# Designing a minibinder against a DUF2188 domain-containing protein

The target is a DUF2188 domain-containing protein from Pseudomonadaceae.

Target sequence: MAELTVRVRCASGGLYVATIPGTKHRATSTQDSRAAARAVARKLYEGAESITATLFSHDGTDVELWHCQVEVE

Starting binder sequence: SLSDAADAAEDSIELKIESVADALDAGSESKAVLTAKVDGIRTELERAVATLPIDEDDIENAYRIIEFLKNKVAAL

This is the structural model for those sequences.
Amino acid sequence: MAELTVRVRCASGGLYVATIPGTKHRATSTQDSRAAARAVARKLYEGAESITATLFSHDGTDVELWHCQVEVE
Amino acid sequence: SLSDAADAAEDSIELKIESVADALDAGSESKAVLTAKVDGIRTELERAVATLPIDEDDIENAYRIIEFLKNKVAAL
């Protein structure tokens, strides 16, 4: 099991852009912040069996912090 | 490899999507320029899908994003 923090922002076009601090990984979703967070976590852990994303907090802006738990076989 | 090429194509498309979204937020580019950029992203995705092993869920997500951007630009 791996764990990571993902930052998600919403561009004014209604797009959720997720990034992993300290890396260049990014992913975009039109669904919601959770979908974007899961997508970027999958880029870091390509063999992921499951990815659980939980909203943790805000960093004092309109950026959200998501906690992702990744199960890799 | 084809897997590396698919990853590179996805990254390129993601960066261009974000660029258009940011330009919409900033009001920094004309409707004509943004229309051309969205059309270019669509063309790049279609070519990548035809030649590279991109996951179906990622393809579907990318087309939804392109349609979203197209509608936003059309409303300018």

All structures and outcomes here are computed predictions, and none has been tested in the laboratory.

## Helix 3 of the binder

Problem: The starting design is the first reference. What happens when its Asp58, in helix 3, changes to Ser?

Solution: The mutant ranks about the same, and the reference stays. Neither design can be placed on the target with confidence, so there are no contacts from which to judge the loss of this negative charge.

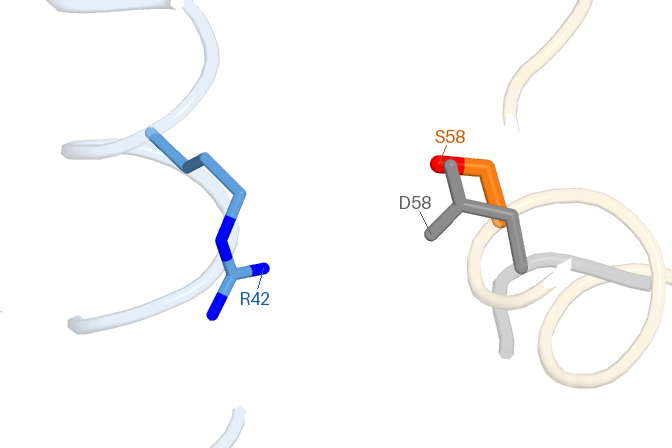
Binder Asp58 to Ser, with the old side chain in gray, the new one in orange and target Arg42 in blue. Throughout, dashed lines are the polar contacts of just the one model drawn; some don't hold up in repeat predictions, and the text doesn't count them.

Problem: How does Ile65 to Asn, also in helix 3, compare?

Solution: Predicted binding is improved, and this mutant becomes the reference. The binder now takes up a defined position, with Asn65 resting against target Leu15 and Thr28 and hydrogen bonding to the backbone and side chain of Thr28. Isoleucine is similar in size, but its side chain cannot form hydrogen bonds. Because such bonds are directional, the amide probably helps set the helix in place against the target strand.

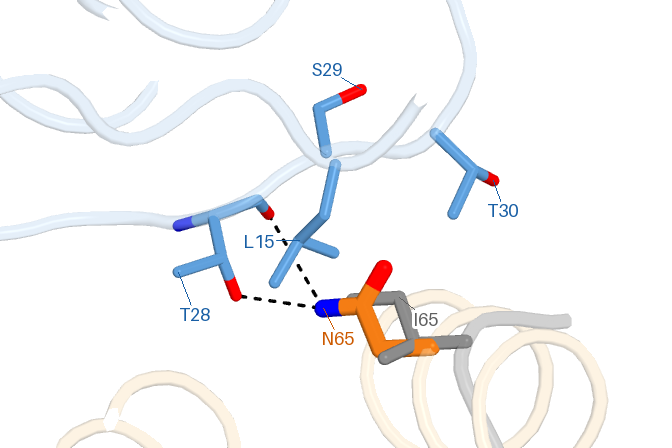
Binder Ile65 to Asn, with target Leu15, Thr28, Ser29 and Thr30.

Problem: What comes of pairing Ile59 to Val with Asn65 to Trp in helix 3?

Solution: The pair ranks far worse and is dropped. In the reference, Ile59 has no lasting contact with the target, whereas Asn65 bonds to target Thr28. The mutant has no reliable placement. The bulky tryptophan is the likelier cause, though this pair cannot separate the two mutations.

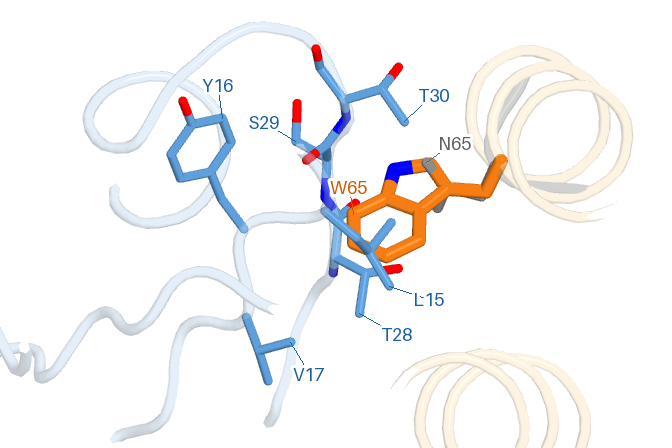
Binder Asn65 to Trp, overlaid on the earlier design's pose, with target Leu15, Val17, Thr28 and Thr30.

Problem: And Asn65 to Phe, with no other mutation?

Solution: Predicted affinity is far lower, so Asn65 stays. A phenyl ring cannot replace the amide's hydrogen bonds to target Thr28, and the binder's position becomes uncertain. With both Ile and Phe faring worse than Asn, this site appears to need a compact polar group more than hydrophobic surface.

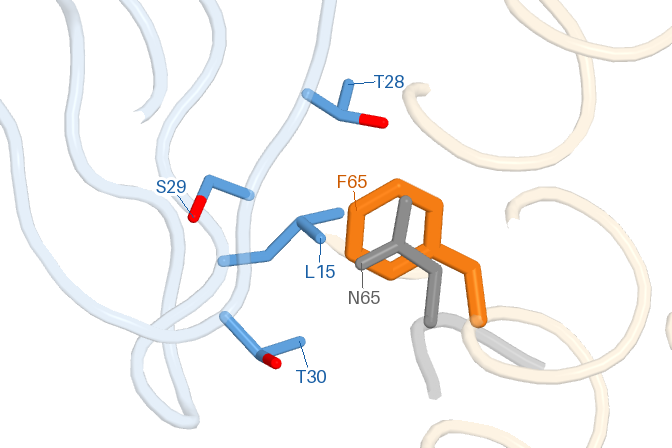
Binder Asn65 to Phe, with target Leu15, Thr28, Ser29 and Thr30.

## Along helix 1

Problem: What is the effect of Lys16 to Ser in the binder's helix 1?

Solution: Predicted binding is essentially unchanged, and Lys16 is retained. Neither side chain keeps up a contact with the target, which is probably why the loss of length and charge matters so little.

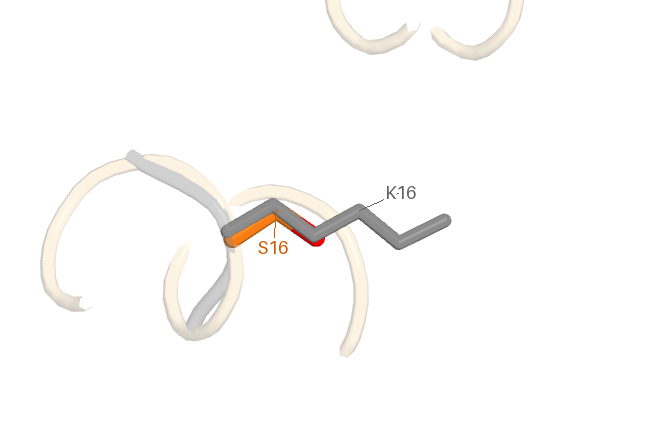
Binder Lys16 to Ser, with no target residue near enough to be drawn.

Problem: How does the binder respond to Asp25 to Glu, further along helix 1?

Solution: It ranks far worse, and the mutation is set aside. Asp25 hydrogen bonds to the backbone of Ser12, in a target loop, while the Glu mutant cannot be docked with confidence. The charge is the same, so the extra methylene group probably puts the carboxylate out of position. Even a conservative mutation can be costly when the partner is a backbone group with little freedom to adjust.

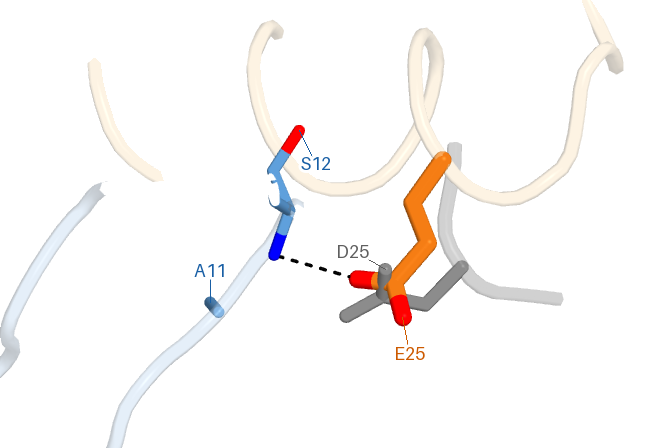
Binder Asp25 to Glu, with target Ala11 and Ser12.

Problem: Where does a mutant with Asp11 to Gly and Leu24 to Pro, both in helix 1, rank?

Solution: It ranks far below the reference, and neither mutation is kept. Asp11 forms a salt bridge with target Lys43 and Leu24 grazes target Ser12, but the mutant has no dependable binding mode. Glycine removes the charge and loosens a helix, while proline lacks the backbone NH that helical hydrogen bonding uses. Either or both could be responsible.

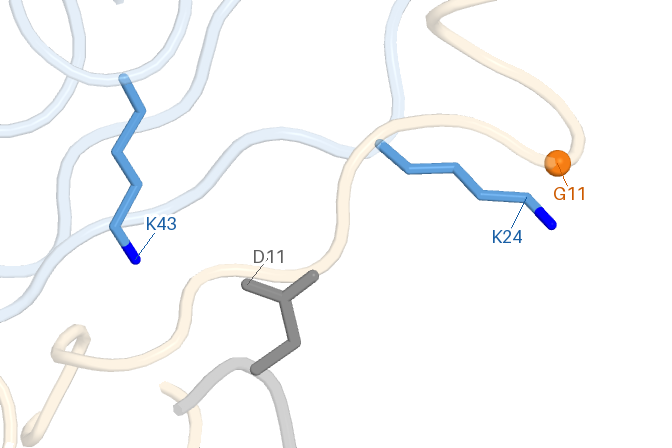
Binder Asp11 to Gly, overlaid on the earlier design's pose, with target Lys24 and Lys43.

Problem: What does Asp22 to Asn do in the same helix?

Solution: Predicted affinity is lower, so Asp22 remains. Its salt bridge with target Arg9 becomes a hydrogen bond from the neutral amide. Shape and partner are nearly the same, which suggests that the negative charge itself contributes here.

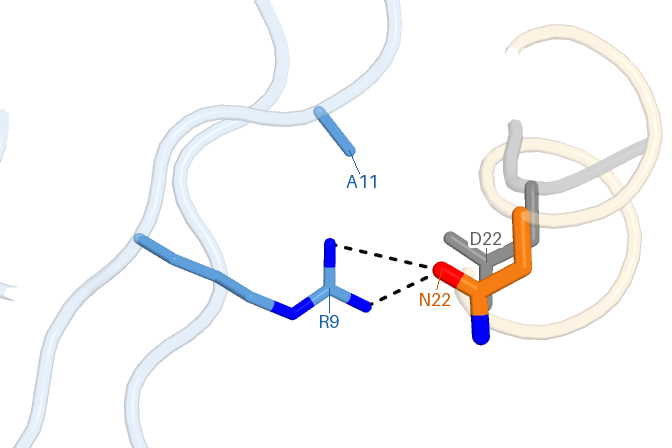
Binder Asp22 to Asn, with target Arg9 and Ala11.

## The outer turns of helices 1 and 3

Problem: What follows from Asp7 to His in helix 1 together with Lys72 to Thr in helix 3?

Solution: Predicted binding is greatly reduced, and the reference stands. Asp7 lies near the similarly charged target Glu46, so replacing it might ease a repulsion. Lys72, however, hydrogen bonds to the backbone of target Ser12, and threonine is probably too short to do the same. That loss could explain why the mutant has no clear placement, but neither mutation is tested alone.

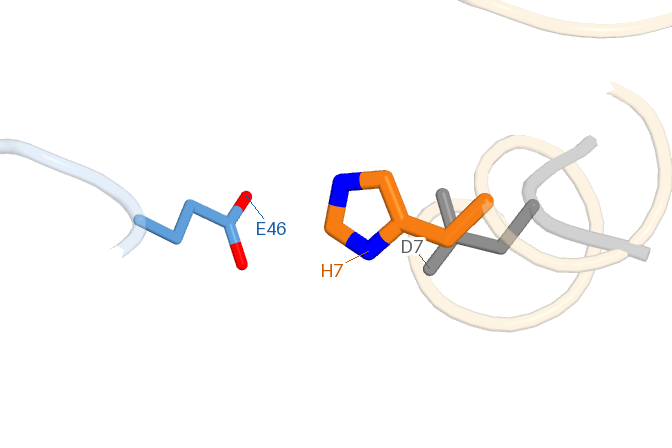
Binder Asp7 to His, with target Glu46.

Problem: How do Arg64 to His and Phe68 to Asp fare together in helix 3?

Solution: They rank far worse and are not carried forward. Arg64 only brushes target Thr30, while Phe68 lies across target Ser12, Gly14, Leu15 and Thr30. The mutant cannot be positioned reliably. Trading a broad ring for a small charge that is costly to bury seems the larger disturbance, although His64 may share the blame.

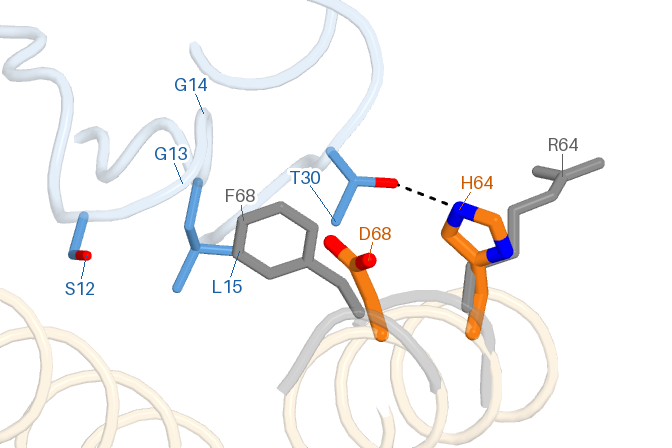
Binder Phe68 to Asp and Arg64 to His, with target Ser12 through Leu15 and Thr30.

Problem: Back in helix 1, what about Asp25 to Phe?

Solution: Predicted affinity is much lower, and Asp25 stays. The ring cannot hydrogen bond to the backbone of target Ser12, and no trustworthy complex emerges. Since Glu also does poorly, the position seems to call for both a short reach and a hydrogen bond acceptor.

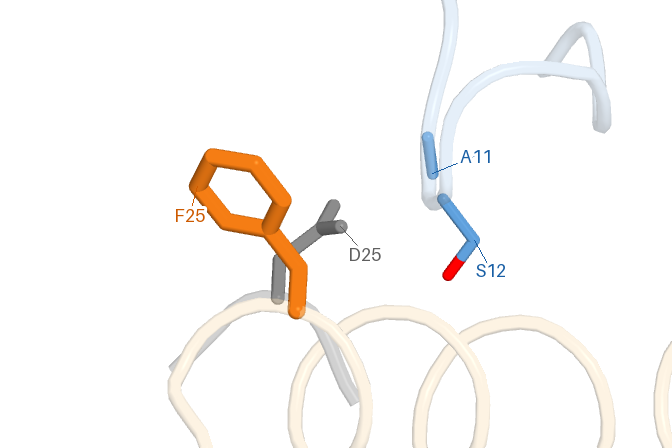
Binder Asp25 to Phe, overlaid on the earlier design's pose, with target Ala11 and Ser12.

## Helix 1 and the target's strands

Problem: How does Glu18 to Val, in helix 1, affect the ranking?

Solution: The mutant ranks better and is the new reference, carrying Val18 and Asn65. Glu18 forms salt bridges with target Arg9 and Arg26 and leans on target Val17. Valine keeps only the contact with Val17. A small nonpolar side chain may suit this hydrophobic spot better than a flexible, charged one that must shed water to sit there. Salt bridges do not always repay that cost.

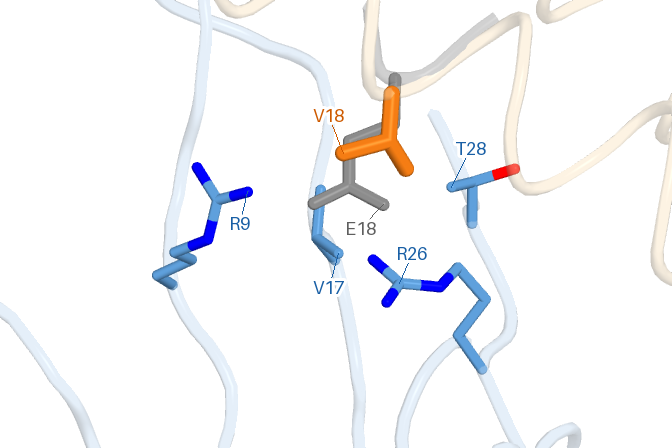
Binder Glu18 to Val, with target Arg9, Val17, Arg26 and Thr28.

Problem: What results from Ile17 to Phe combined with Ser19 to Glu, on either side of Val18?

Solution: Predicted affinity is higher, and both mutations join the reference. Ile17 sits against target Leu15, whereas Phe17 only skims target Leu15 and Thr28. Position 19 has no persistent target contact before or after. Elsewhere, binder Asp25 loses a hydrogen bond to the side chain of target Ser12, and Asn65 loses its packing against target Thr28 and its bond to that residue's backbone. These contacts do not explain the gain, and neither mutation can be credited alone.

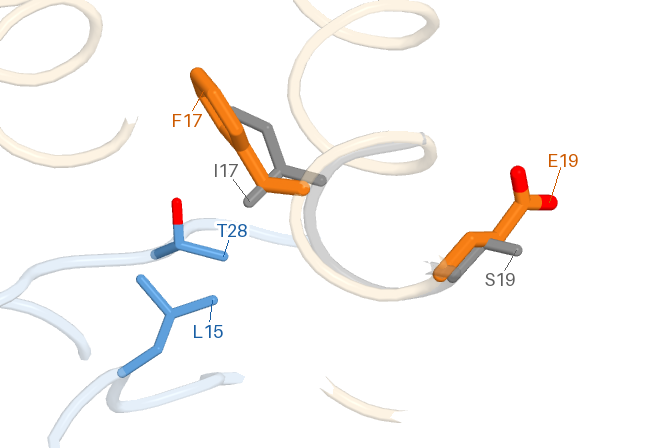
Binder Ile17 to Phe and Ser19 to Glu, with target Leu15 and Thr28.

Problem: How does Leu24 to Ile, in helix 1, compare with this reference?

Solution: The two rank about level, so Leu24 is kept. Either isomer makes only glancing contact with target Ser12. Binder Leu15 gains packing against target Arg26, and Asp25 regains its bond to the side chain of target Ser12, without a clear benefit.

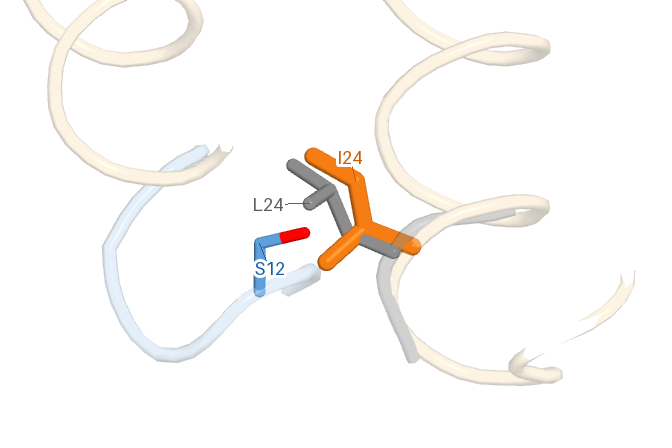
Binder Leu24 to Ile, with target Ser12.

Problem: What happens with Phe17 to Gln in the same helix?

Solution: Predicted binding is about the same, and Phe17 stays. Gln17 replaces the ring's light contacts with a hydrogen bond to target Thr28. Binder Asn65 recovers its bond to the Thr28 backbone, Asp25 bonds to the side chain of target Ser12, and binder Leu15 settles against target Arg26. However, binder Glu14 loses its hydrogen bonds to Thr28 and its contact with target Ala27. The gains and losses may roughly cancel.

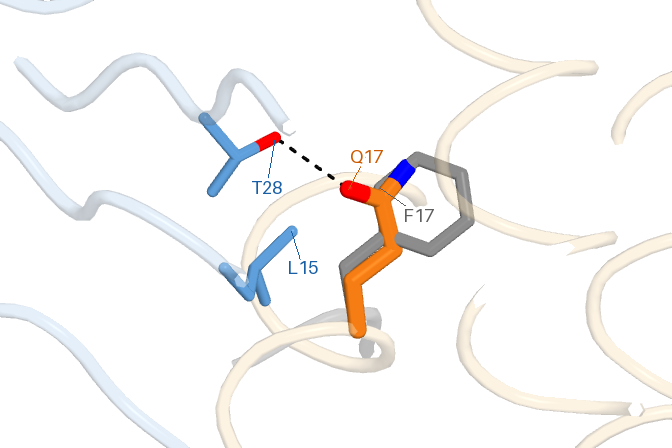
Binder Phe17 to Gln, with target Leu15 and Thr28.

Problem: What if Phe17 to Leu is combined with Leu24 to Ile?

Solution: This mutant ranks worse and is not adopted. Like the residues they replace, Leu17 brushes target Leu15 and Thr28, and Ile24 brushes target Ser12. Binder Asp25 and Asn65 even recover their earlier contacts with Ser12 and Thr28, so the contacts do not account for the decline. Since Ile24 alone makes little difference, Leu17 or the combination is the likely cause.

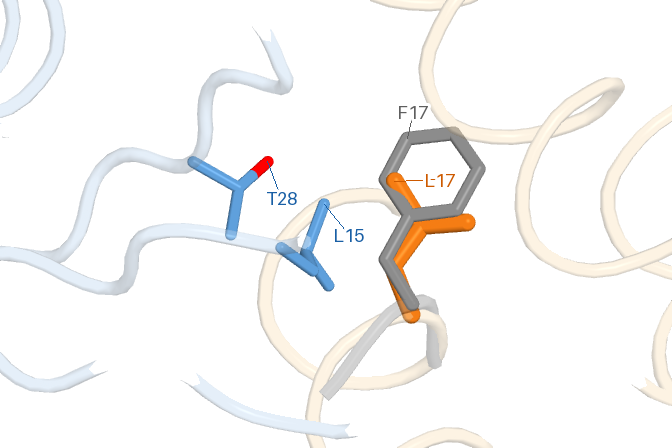
Binder Phe17 to Leu, with target Leu15 and Thr28.

Problem: What is the result of changing the binder's own Leu15 to Lys, in helix 1?

Solution: Predicted affinity holds about steady, and the reference is unchanged. Leucine just reaches target Arg26, while lysine lies more fully against it. Any benefit from the closer packing may be offset by bringing positive charges together.

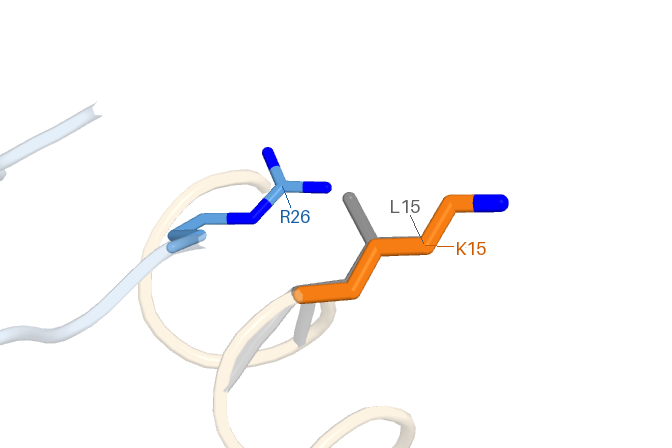
Binder Leu15 to Lys, with target Arg26.

## Around the target's Ser12 loop

Problem: How does Ala21 to Ile, in binder helix 1, turn out?

Solution: Predicted binding is sharply reduced, so Ala21 remains. The reference has a backbone hydrogen bond between Ala21 and target Ser12, which requires helix and loop to come close. The mutant finds no convincing position, probably because the larger, branched side chain blocks that approach.

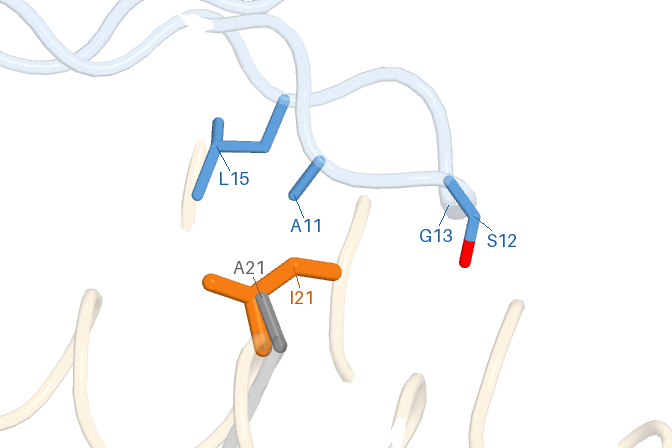
Binder Ala21 to Ile, with target Ala11, Ser12, Gly13 and Leu15.

Problem: What does Phe68 to Val do in helix 3?

Solution: The mutant ranks far worse, and Phe68 is retained. The ring covers target Ser12, Gly14, Leu15 and Thr30, but valine reaches only Thr30. The backbone hydrogen bonds linking binder Ala21 and Lys72 to target Ser12 also disappear. New contacts from Asp25 to target Ser12 and from Lys72 to target Gly13 do not compensate. The ring appears to supply packing and also to keep the neighbouring bonds aligned.

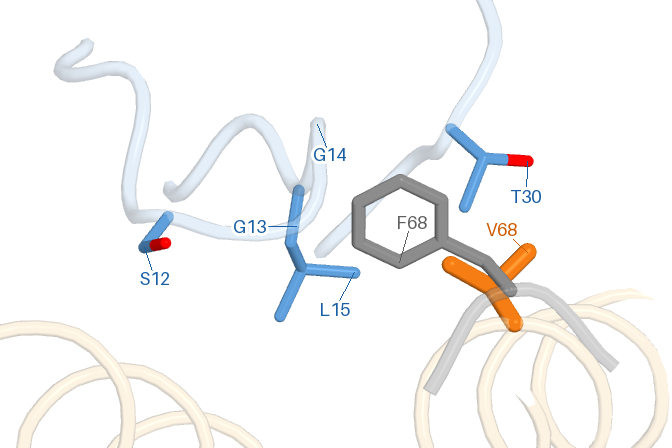
Binder Phe68 to Val, with target Ser12 through Leu15 and Thr30.

## The whole interface

The best design carries Ile17 to Phe, Glu18 to Val, Ser19 to Glu and Ile65 to Asn. It ranks far better than the start, and its interface is predicted with confidence.

Final binder sequence: SLSDAADAAEDSIELKFVEVADALDAGSESKAVLTAKVDGIRTELERAVATLPIDEDDIENAYRNIEFLKNKVAAL

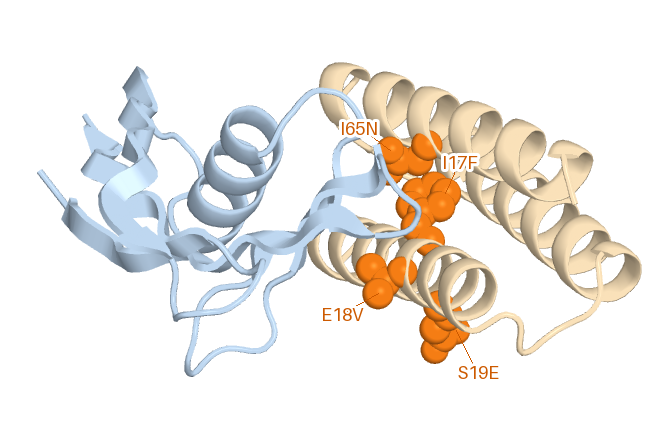
The final complex, with the target in pale blue, the binder in pale orange and the side chains that differ from the start as orange spheres.

Along the target's strands, the predictions favor a compact amide at binder position 65, where Asn bonds to target Thr28 and rests on target Leu15. They prefer Val to Glu at position 18, opposite target Val17, and a negative charge at position 22, opposite target Arg9. Binder Glu14 and Asn61 also hydrogen bond to Thr28, and Asp11 and Glu14 pair with target Lys43, though none of these is mutated alone.

At the target's Ser12 loop, the predictions favor a close fit: a small Ala at binder position 21, a short Asp at 25 and a broad aromatic ring at 68, probably helped by the long reach of Lys72. There is more freedom at binder positions 15, 16 and 24, which accept Lys, Ser and Ile respectively, and at 17, where Phe and Gln rank alike.

The predictions argue against hydrophobic residues at binder position 65, added bulk at 21 or 25, a smaller side chain at 68 and loss of the charge at 22. Glycine and proline in helix 1 are probably best avoided too.